# Editing an antibody against cytidine deaminase

A methionine at the very start of the target's chain, flexible and greasy, lies at the site this antibody Fv is modelled to cover. The target is cytidine deaminase, which converts cytidine to uridine. All structures and binding changes here are computed predictions, not measurements.

Target sequence: MIIKLTELARSAHENSYSPYSRFRVGAALLAKSGRIYIGANFENSSFGAGSCAERVALGSALAAGEREFEAICVYADRTVTPCGICRQALSEFGDMAVICAGDDGGRREYMLSELLPAAFSDEALH

Starting binder: VH: EVQLVESGGGLVKPGGSLRLSCAASGYTFTSYYIHWVRQAPGKGLEWIGYIKPSNLSTHYNEKFKTRFTISVDKAKNSAYLQMNSLRAEDTAVYYCTRFLFVLISRQYWGQGTLVTVSS VL: DIQMTQSPSSLSASVGDRVTITCRASEDVDGDLAWYQQKPGKVPKLLIYDASYLQTGVPSRFSGTGSGTDYTLTISSLQPEDVATYFCQQTYTSSVTFGQGTKLEIK

This is the structural model for those sequences.
């Protein structure tokens, strides 16, 4: 499954629309149903009008009625972790595996809960 | 630190029943599957089944699904293996393990508990 | 269910030898293949996952290769502490299966 997710995320990242940063990101999100949803980042000259690959994949899954997820693979031009907005968006639907890979041959493995940092453990933000 | 501790093994007569416990600690119990695996003395590993504590979904090796039942108590961070109609062939060390199919590298094994089925 | 067949069932080798153990799946498992080491009286220990990835803390003399139905565990230079039984495992399907094991001994 991980090899399949990584290949789908890699394929999706090739279709990134990233003319401003020139940094391509793709994502493959595995739902509990066994279905996989892909996304690629897209940028806009107005920064707020773009979206991360992870949220594109999540949006597709939600539109198809998915609500429970097993894993997301994020593939980029180099190995990176999801941004804070994407971590928060995914976390709405519970914990999941997060696989990070890139053209640099890197691979990193996390649970989403490991990537939500000390701000969640700081209850003073209630 | 992650720990899985099995208990409840022992000697039981053929046809009897036994319930094994797996107490989990050191991680978010609902984030991982709990699997049961057994090993007869001098033999290989045999997968029994799993449960996902978050939604109680289960899946079993067909060999066991009529006699064995996996359950959880989320309040106690514990999984259970209920074994009925035990046979001599069920004599084995029983392990609980924590892992996800998509993240095998994050697995942990308990120390196992011995079940002996003998007259 | 996917049957996993290991070869050989047992072998003896000398310290320093290159050791190869194979695992054949009855169906394509798409690299969802792990290797375990089990020493006498101990719990199984993960060595290799996703066919070729080395688990943290495992010596670099261990490596995994393969794809499709055919997978190989290699010990590049056998050490005395490598005496154990080795198992492959597929996790491609939700019905997990193990190989029957390969017992490795020192001559």
């Amino acid at each position: 499954m991980i090899i399949k997710l990584t290949e789908l995320a890699r394929s999706a990242h090739e279709n990134s629309y990233s003319p401003y940063s020139r940094f391509r990101v793709g994502a493959a999100l595995l739902a509990k149903s066994g279905r996989i949803y892909i996304g690629a980042n897209f940028e806009n000259s107005s920064f707020g009008a773009g979206s991360c690959a992870e949220r594109v994949a999540l949006g597709s899954a939600l539109a198809a009625g998915e609500r429970e997820f097993e894993a997301i693979c994020v593939y980029a031009d180099r190995t990176v972790t999801p941004c804070g907005i994407c971590r928060q968006a995914l976390s709405e639907f519970g914990d999941m595996a997060v696989i990070c890979a890139g053209d640099d041959g890197g691979r990193r493995e996390y649970m989403l809960s490991e990537l939500l940092p000390a701000a969640f453990s700081d209850e003073a933000l209630h | 630190e992650v720990q899985l501790v099995e208990s409840g093994g022992g000697l039981v007569k053929p046809g009897g029943s036994l319930r094994l416990s797996c107490a989990a600690s050191g991680y978010t119990f609902t984030s991982y599957y709990i699997h049961w695996v057994r090993q007869a003395p001098g033999k290989g590993l045999e997968w029994i089944g799993y449960i996902k504590p978050s939604n109680l979904s289960t899946h079993y090796n067909e060999k066991f699904k009529t006699r064995f039942t996996i359950s959880v108590d989320k309040a106690k961070n514990s999984a259970y293996l209920q074994m009925n109609s035990l046979r001599a062939e069920d004599t084995a060390v029983y392990y609980c393990t924590r892992f996800l199919f998509v993240l095998i590298s994050r697995q942990y094994w308990g120390q196992g508990t011995l079940v002996t089925v003998s007259s | 269910d996917i049957q996993m067949t290991q070869s050989p069932s047992s072998l003896s080798a000398s310290v320093g030898d290159r050791v190869t153990i194979t695992c054949r799946a009855s169906e394509d498992v798409d690299g969802d293949l792990a290797w375990y080491q089990q020493k006498p009286g101990k719990v199984p220990k993960l060595l290799i996952y996703d066919a070729s990835y080395l688990q943290t803390g495992v010596p670099s003399r261990f490596s995994g290769t393969g794809s499709g139905t055919d997978y190989t565990l290699t010990i590049s230079s056998l050490q005395p502490e490598d005496v154990a039984t080795y198992f492959c495992q597929q996790t491609y399907t939700s019905s997990v299966t193990f190989g029957q094991g390969t017992k490795l001994e020192i001559k």

HC and LC mark the binder's heavy and light chains, each numbered sequentially; residues without a prefix are the target's. Each mutant is made from, and compared with, the working design, the best so far.

## HC Asn55 to Ser

Say we engineer HC Asn55 to Ser into CDR-H2. Gain, loss, or no real change in predicted binding?

Result: No real change. The asparagine rests against Lys32 and hydrogen-bonds to Glu68, whereas serine hydrogen-bonds to Lys32. One polar contact seems to replace another, and the edit is not kept.

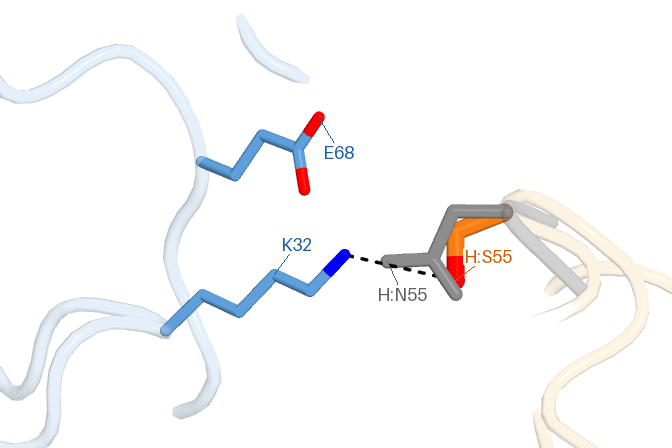
HC Asn55 to Ser near Lys32 and Glu68, with the old side chain gray, the new one orange and target residues blue. In every panel, a dashed line is a polar contact in that particular model; a bond that most other predictions lack is treated as absent in the text.

## HC Tyr32 to Arg, HC Lys52 to Asp, LC Tyr53 to Ile

Would these edits strengthen the modelled grip?

Result: No, predicted binding stays roughly where it was. HC Arg32 still touches Met111, HC52 switches its salt bridge from Glu70 to Lys32, and LC Ile53 adds Ile3 to its Arg107 contact. HC Ser54 gains a hydrogen bond to Lys32, but HC Ser31 loses its bond to Asp95. Gains and losses may cancel; nothing is kept.

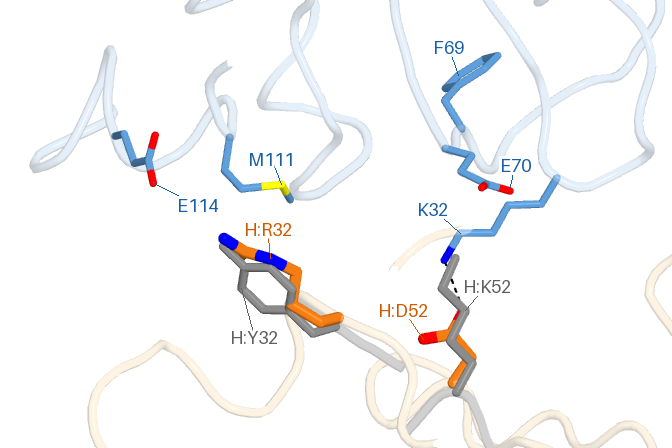
HC Tyr32 to Arg and HC Lys52 to Asp, with Lys32, Glu70 and Met111.

## LC Asp30 to Lys, LC Asp32 to Ile, LC Asp50 to Ala

Do these edits make a better predicted binder?

Result: No, a worse one, with no reliable placement on the target. LC Asp30 only grazes Ile3, but LC Asp32 hydrogen-bonds to the Met1 backbone and LC Asp50 pairs with Arg107. Isoleucine and alanine side chains can do neither, though no single edit can be blamed.

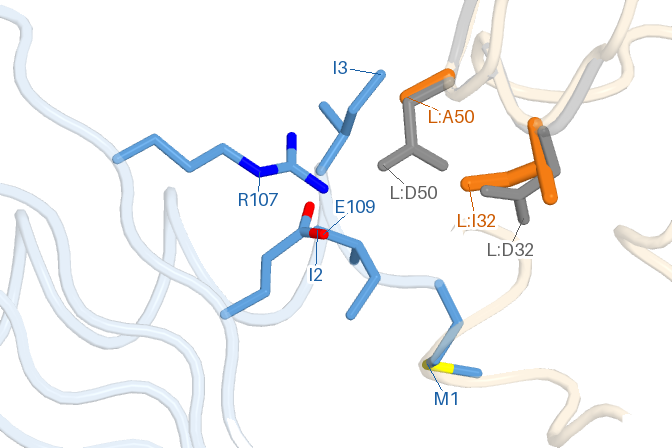
LC Asp32 to Ile and LC Asp50 to Ala, laid onto the earlier design's pose near Met1, Arg107 and Glu109.

## HC Arg106 to Leu

True or false: HC Arg106 to Leu would cost the binder some predicted binding.

Result: True, and the loss is large. This CDR-H3 arginine hydrogen-bonds to the Glu109 backbone and forms a salt bridge with Glu114. Leucine's side chain offers neither charge nor hydrogen-bond donors, which probably explains why the mutant cannot be placed with confidence.

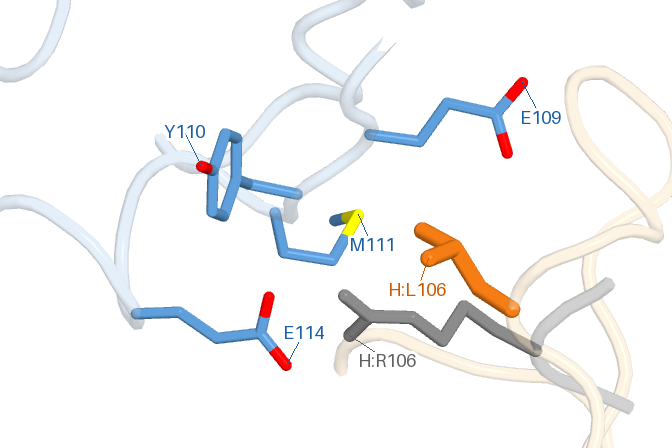
HC Arg106 to Leu beside Glu109 and Glu114.

## HC Val102 to Asp, HC Ser105 to Asn, LC Gly31 to Asn

Do these edits leave predicted affinity intact?

Result: No, it drops sharply, and the pose becomes uncertain. HC Val102 sits against Met1, Ile2 and Ala71, likely poor surroundings for a charge. HC Ser105 hydrogen-bonds to Glu109, which asparagine might disturb, while LC Gly31 merely brushes Ile3. Their separate effects are unknown.

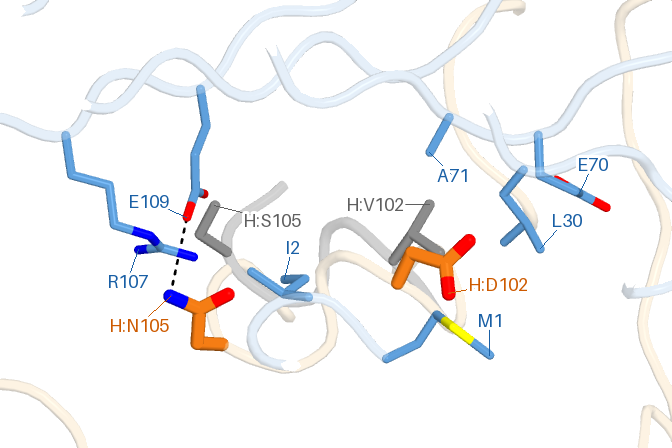
HC Val102 to Asp and HC Ser105 to Asn, with Met1, Ile2, Ala71 and Glu109.

## HC Thr30 to Asn, LC Gly31 to Glu, LC Tyr53 to Ile

Say we introduce these together. Gain, loss, or no real change in predicted binding?

Result: Gain, and this becomes the working design. Neither HC Asn30 nor LC Glu31 makes steady contact, and LC Ile53 leans on Arg107 as tyrosine did. Nearby, LC Asp30 gains a salt bridge with Lys4, LC Asp32 meets Met1, and LC Tyr49 meets Ile2. LC Asp50 loses Arg107 but escapes the like charge of Glu109. The benefit may be indirect and belongs to the set.

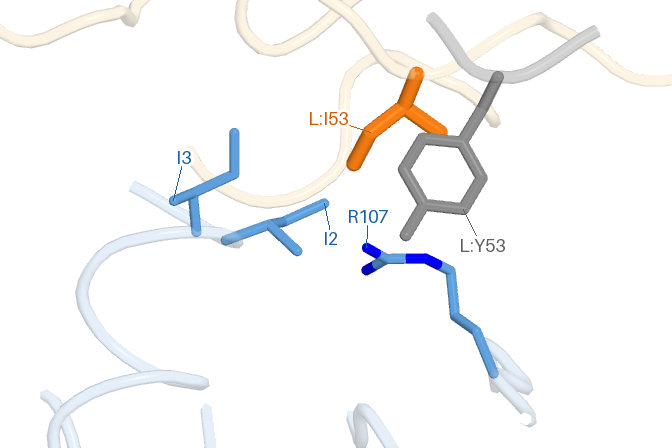
LC Tyr53 to Ile with Ile2, Ile3 and Arg107.

## HC Lys52 to Arg, HC Val102 to Pro, HC Arg106 to Leu

Would these edits tighten the modelled hold?

Result: No, they weaken it greatly, leaving no dependable pose. Arginine retains the charge that pairs HC52 with Glu70, while proline constrains the backbone beside Met1 and Ala71. Losing HC Arg106 was very costly alone and could be explanation enough.

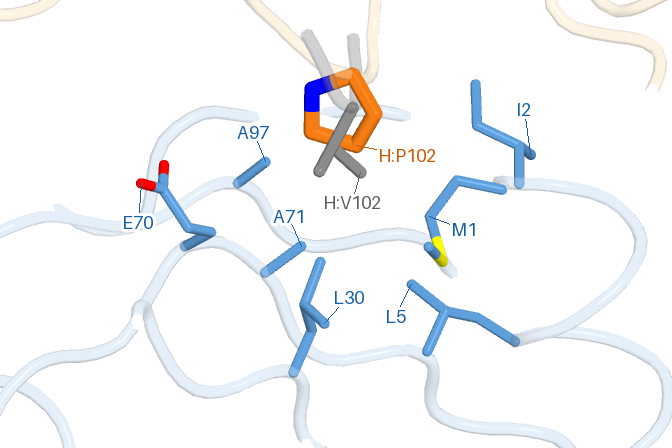
HC Val102 to Pro near Met1, Glu70 and Ala71.

## HC Val102 to Ile

Does HC Val102 to Ile make a better predicted binder?

Result: No, a worse one. Isoleucine keeps Met1 but loses Ala71, and the hydrogen bonds from HC Tyr33 to Glu70 and HC Asn55 to Glu68 disappear. The extra bulk seems to shift neighbouring loops out of position.

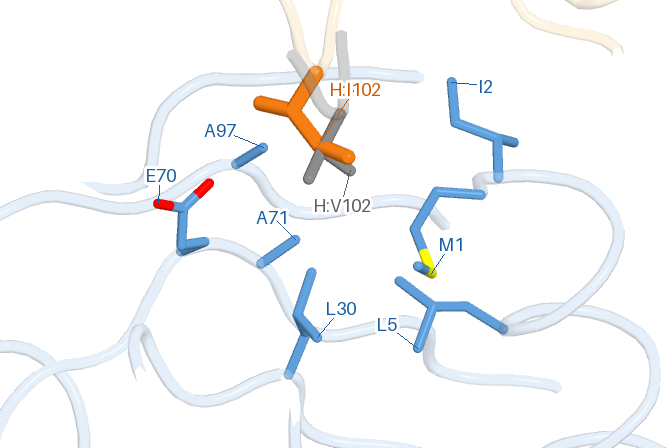
HC Val102 to Ile among Met1, Leu30, Glu70 and Ala71.

## HC Lys52 to Asp

True or false: HC Lys52 to Asp alone would cost predicted binding.

Result: False; it gains, and the edit joins the working design. A salt bridge with Lys32 replaces the one with Glu70, HC Ser54 hydrogen-bonds to Lys32, and HC Leu103 regains contact with Met111. An acid plausibly suits Lys32 better than another positive charge does. The earlier mutant carrying this edit was neutral, so context matters.

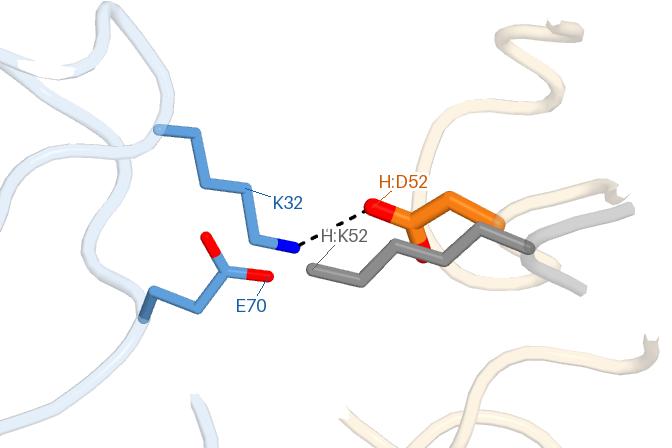
HC Lys52 to Asp with Lys32 and Glu70.

## HC Tyr33 to Phe

Does HC Tyr33 to Phe leave predicted affinity intact?

Result: No, it falls steeply. This CDR-H1 tyrosine lies against Glu70 and hydrogen-bonds to it; phenylalanine hardly reaches it. Only the hydroxyl is removed, suggesting that it anchors this contact.

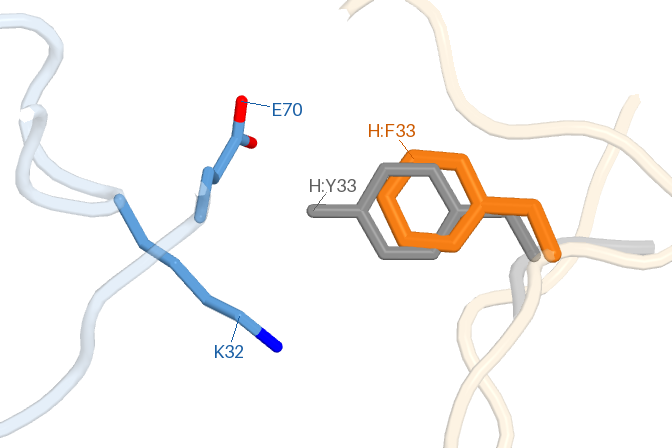
HC Tyr33 to Phe with Lys32 and Glu70.

## LC Tyr49 to His

Say we engineer LC Tyr49 to His into the framework. Gain, loss, or no real change in predicted binding?

Result: No real change. Tyrosine hydrogen-bonds to Glu109, which the shorter histidine only skims. That bond appears dispensable, perhaps because HC Ser105 also serves Glu109. The working design stands.

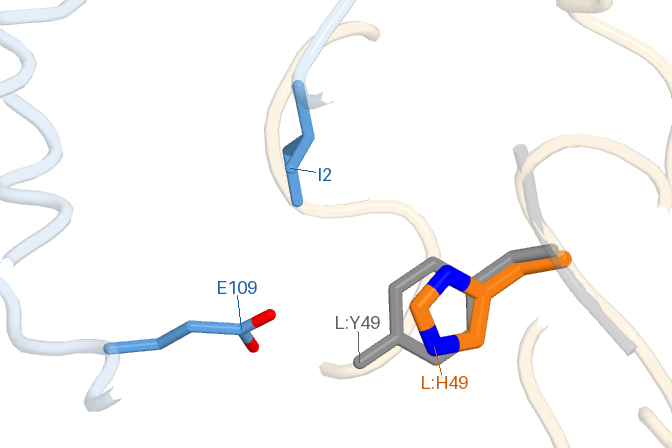
LC Tyr49 to His near Ile2 and Glu109.

## HC Ser31 to Thr

Would HC Ser31 to Thr strengthen the modelled grip?

Result: No, it weakens it. Threonine still touches Asp95 and adds Met111, but loses serine's hydrogen bond to Asp95. Its extra methyl may turn the hydroxyl away from its partner.

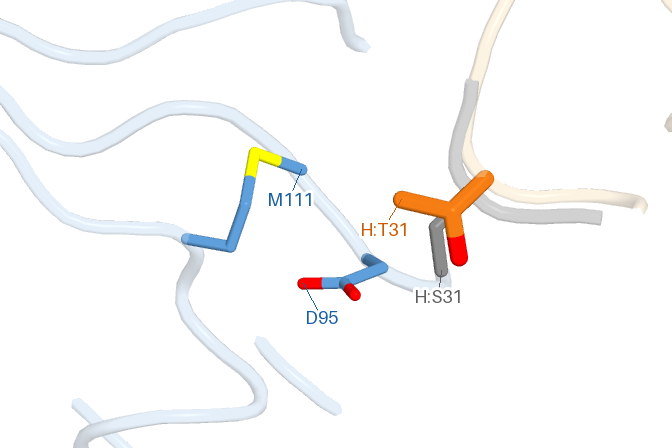
HC Ser31 to Thr beside Asp95 and Met111.

## HC Val102 to Ala

Does HC Val102 to Ala make a better predicted binder?

Result: Yes, and it becomes the working design. Alanine gives up Ala71 but keeps Met1 and gains a backbone hydrogen bond to Glu70, which HC Leu100 now also touches. A smaller side chain apparently lets CDR-H3 settle closer, consistent with isoleucine's loss.

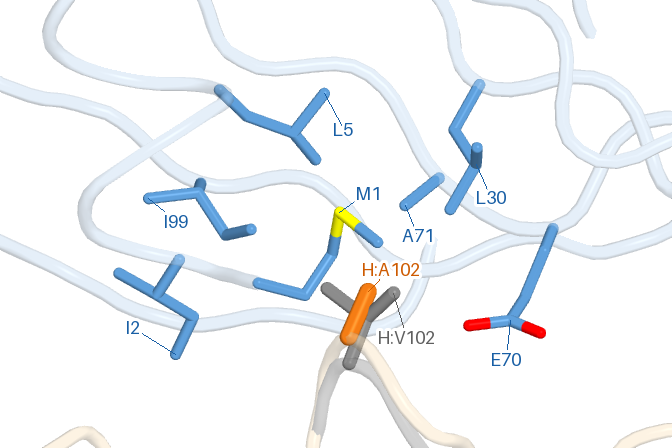
HC Val102 to Ala among Met1, Glu70 and Ala71.

## LC Tyr49 to Phe

True or false: LC Tyr49 to Phe would cost predicted binding.

Result: False; it is retained. The ring stays against Ile2 but loses Glu109, and HC Leu103 slips off Met111. As with histidine, the hydrogen bond seems optional. Tyrosine stays.

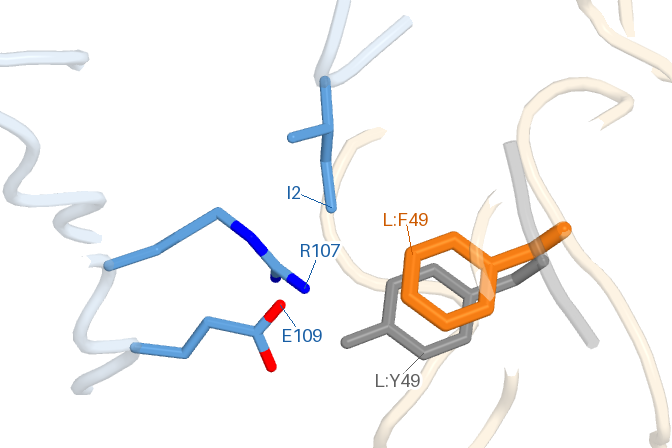
LC Tyr49 to Phe with Ile2, Arg107 and Glu109.

## HC Asp52 to Asn, HC Arg106 to Tyr, LC Ile53 to Thr

Do these edits leave predicted affinity intact?

Result: No, it plunges, and no trustworthy pose emerges. The charges that pair with Lys32 and Glu114 both vanish, and a smaller, polar residue replaces the isoleucine against Arg107. The loss fits the other HC Arg106 mutants, but the causes cannot be separated.

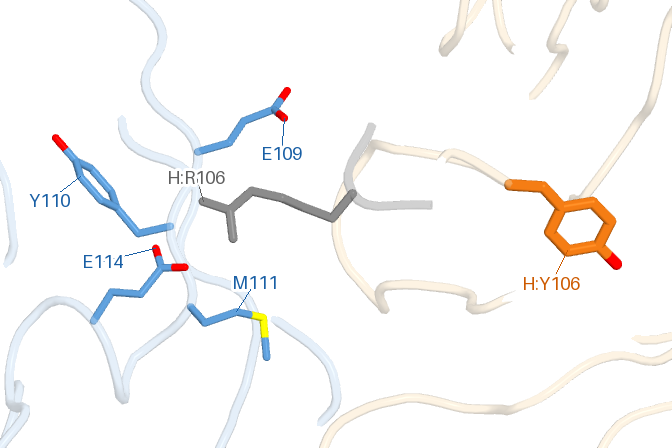
HC Arg106 to Tyr, laid onto the earlier design's pose near Glu109 and Glu114.

## What this target wants

The best design carries HC Thr30 to Asn, HC Lys52 to Asp, HC Val102 to Ala, LC Gly31 to Glu and LC Tyr53 to Ile. It is predicted to bind far better than the start, with a confidently modelled interface.

Final binder: VH: EVQLVESGGGLVKPGGSLRLSCAASGYTFNSYYIHWVRQAPGKGLEWIGYIDPSNLSTHYNEKFKTRFTISVDKAKNSAYLQMNSLRAEDTAVYYCTRFLFALISRQYWGQGTLVTVSS VL: DIQMTQSPSSLSASVGDRVTITCRASEDVDEDLAWYQQKPGKVPKLLIYDASILQTGVPSRFSGTGSGTDYTLTISSLQPEDVATYFCQQTYTSSVTFGQGTKLEIK

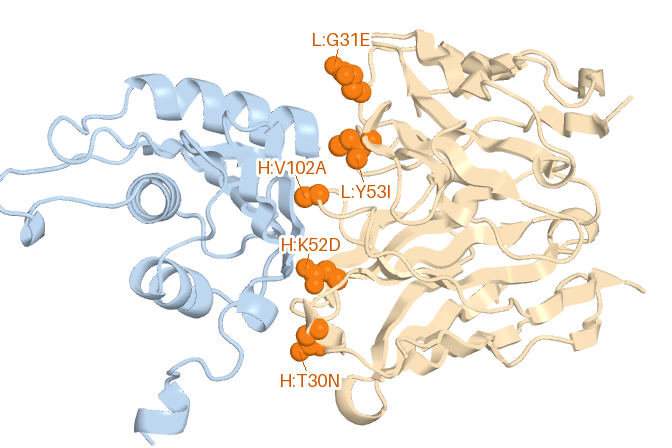
The final complex, target pale blue and binder pale orange, with side chains that differ from the start as orange spheres.

The predictions favor well-placed polar anchors: arginine at HC106 for Glu114 and the Glu109 backbone, tyrosine at HC33 for Glu70, serine at HC31 for Asp95, and aspartate at HC52 for Lys32. At HC102 they favor a small nonpolar side chain beside Met1, with the backbone reaching Glu70.

HC Leu100 and HC Leu103, never edited, cover Met111, while LC Asp30, LC Asp32 and LC Asp50 engage the target's first few residues. HC55 and LC49 tolerate the replacements tried.

The predictions argue against removing the HC106 charge or the HC33 hydroxyl, adding bulk at HC31 or HC102, and stripping those light-chain acids together.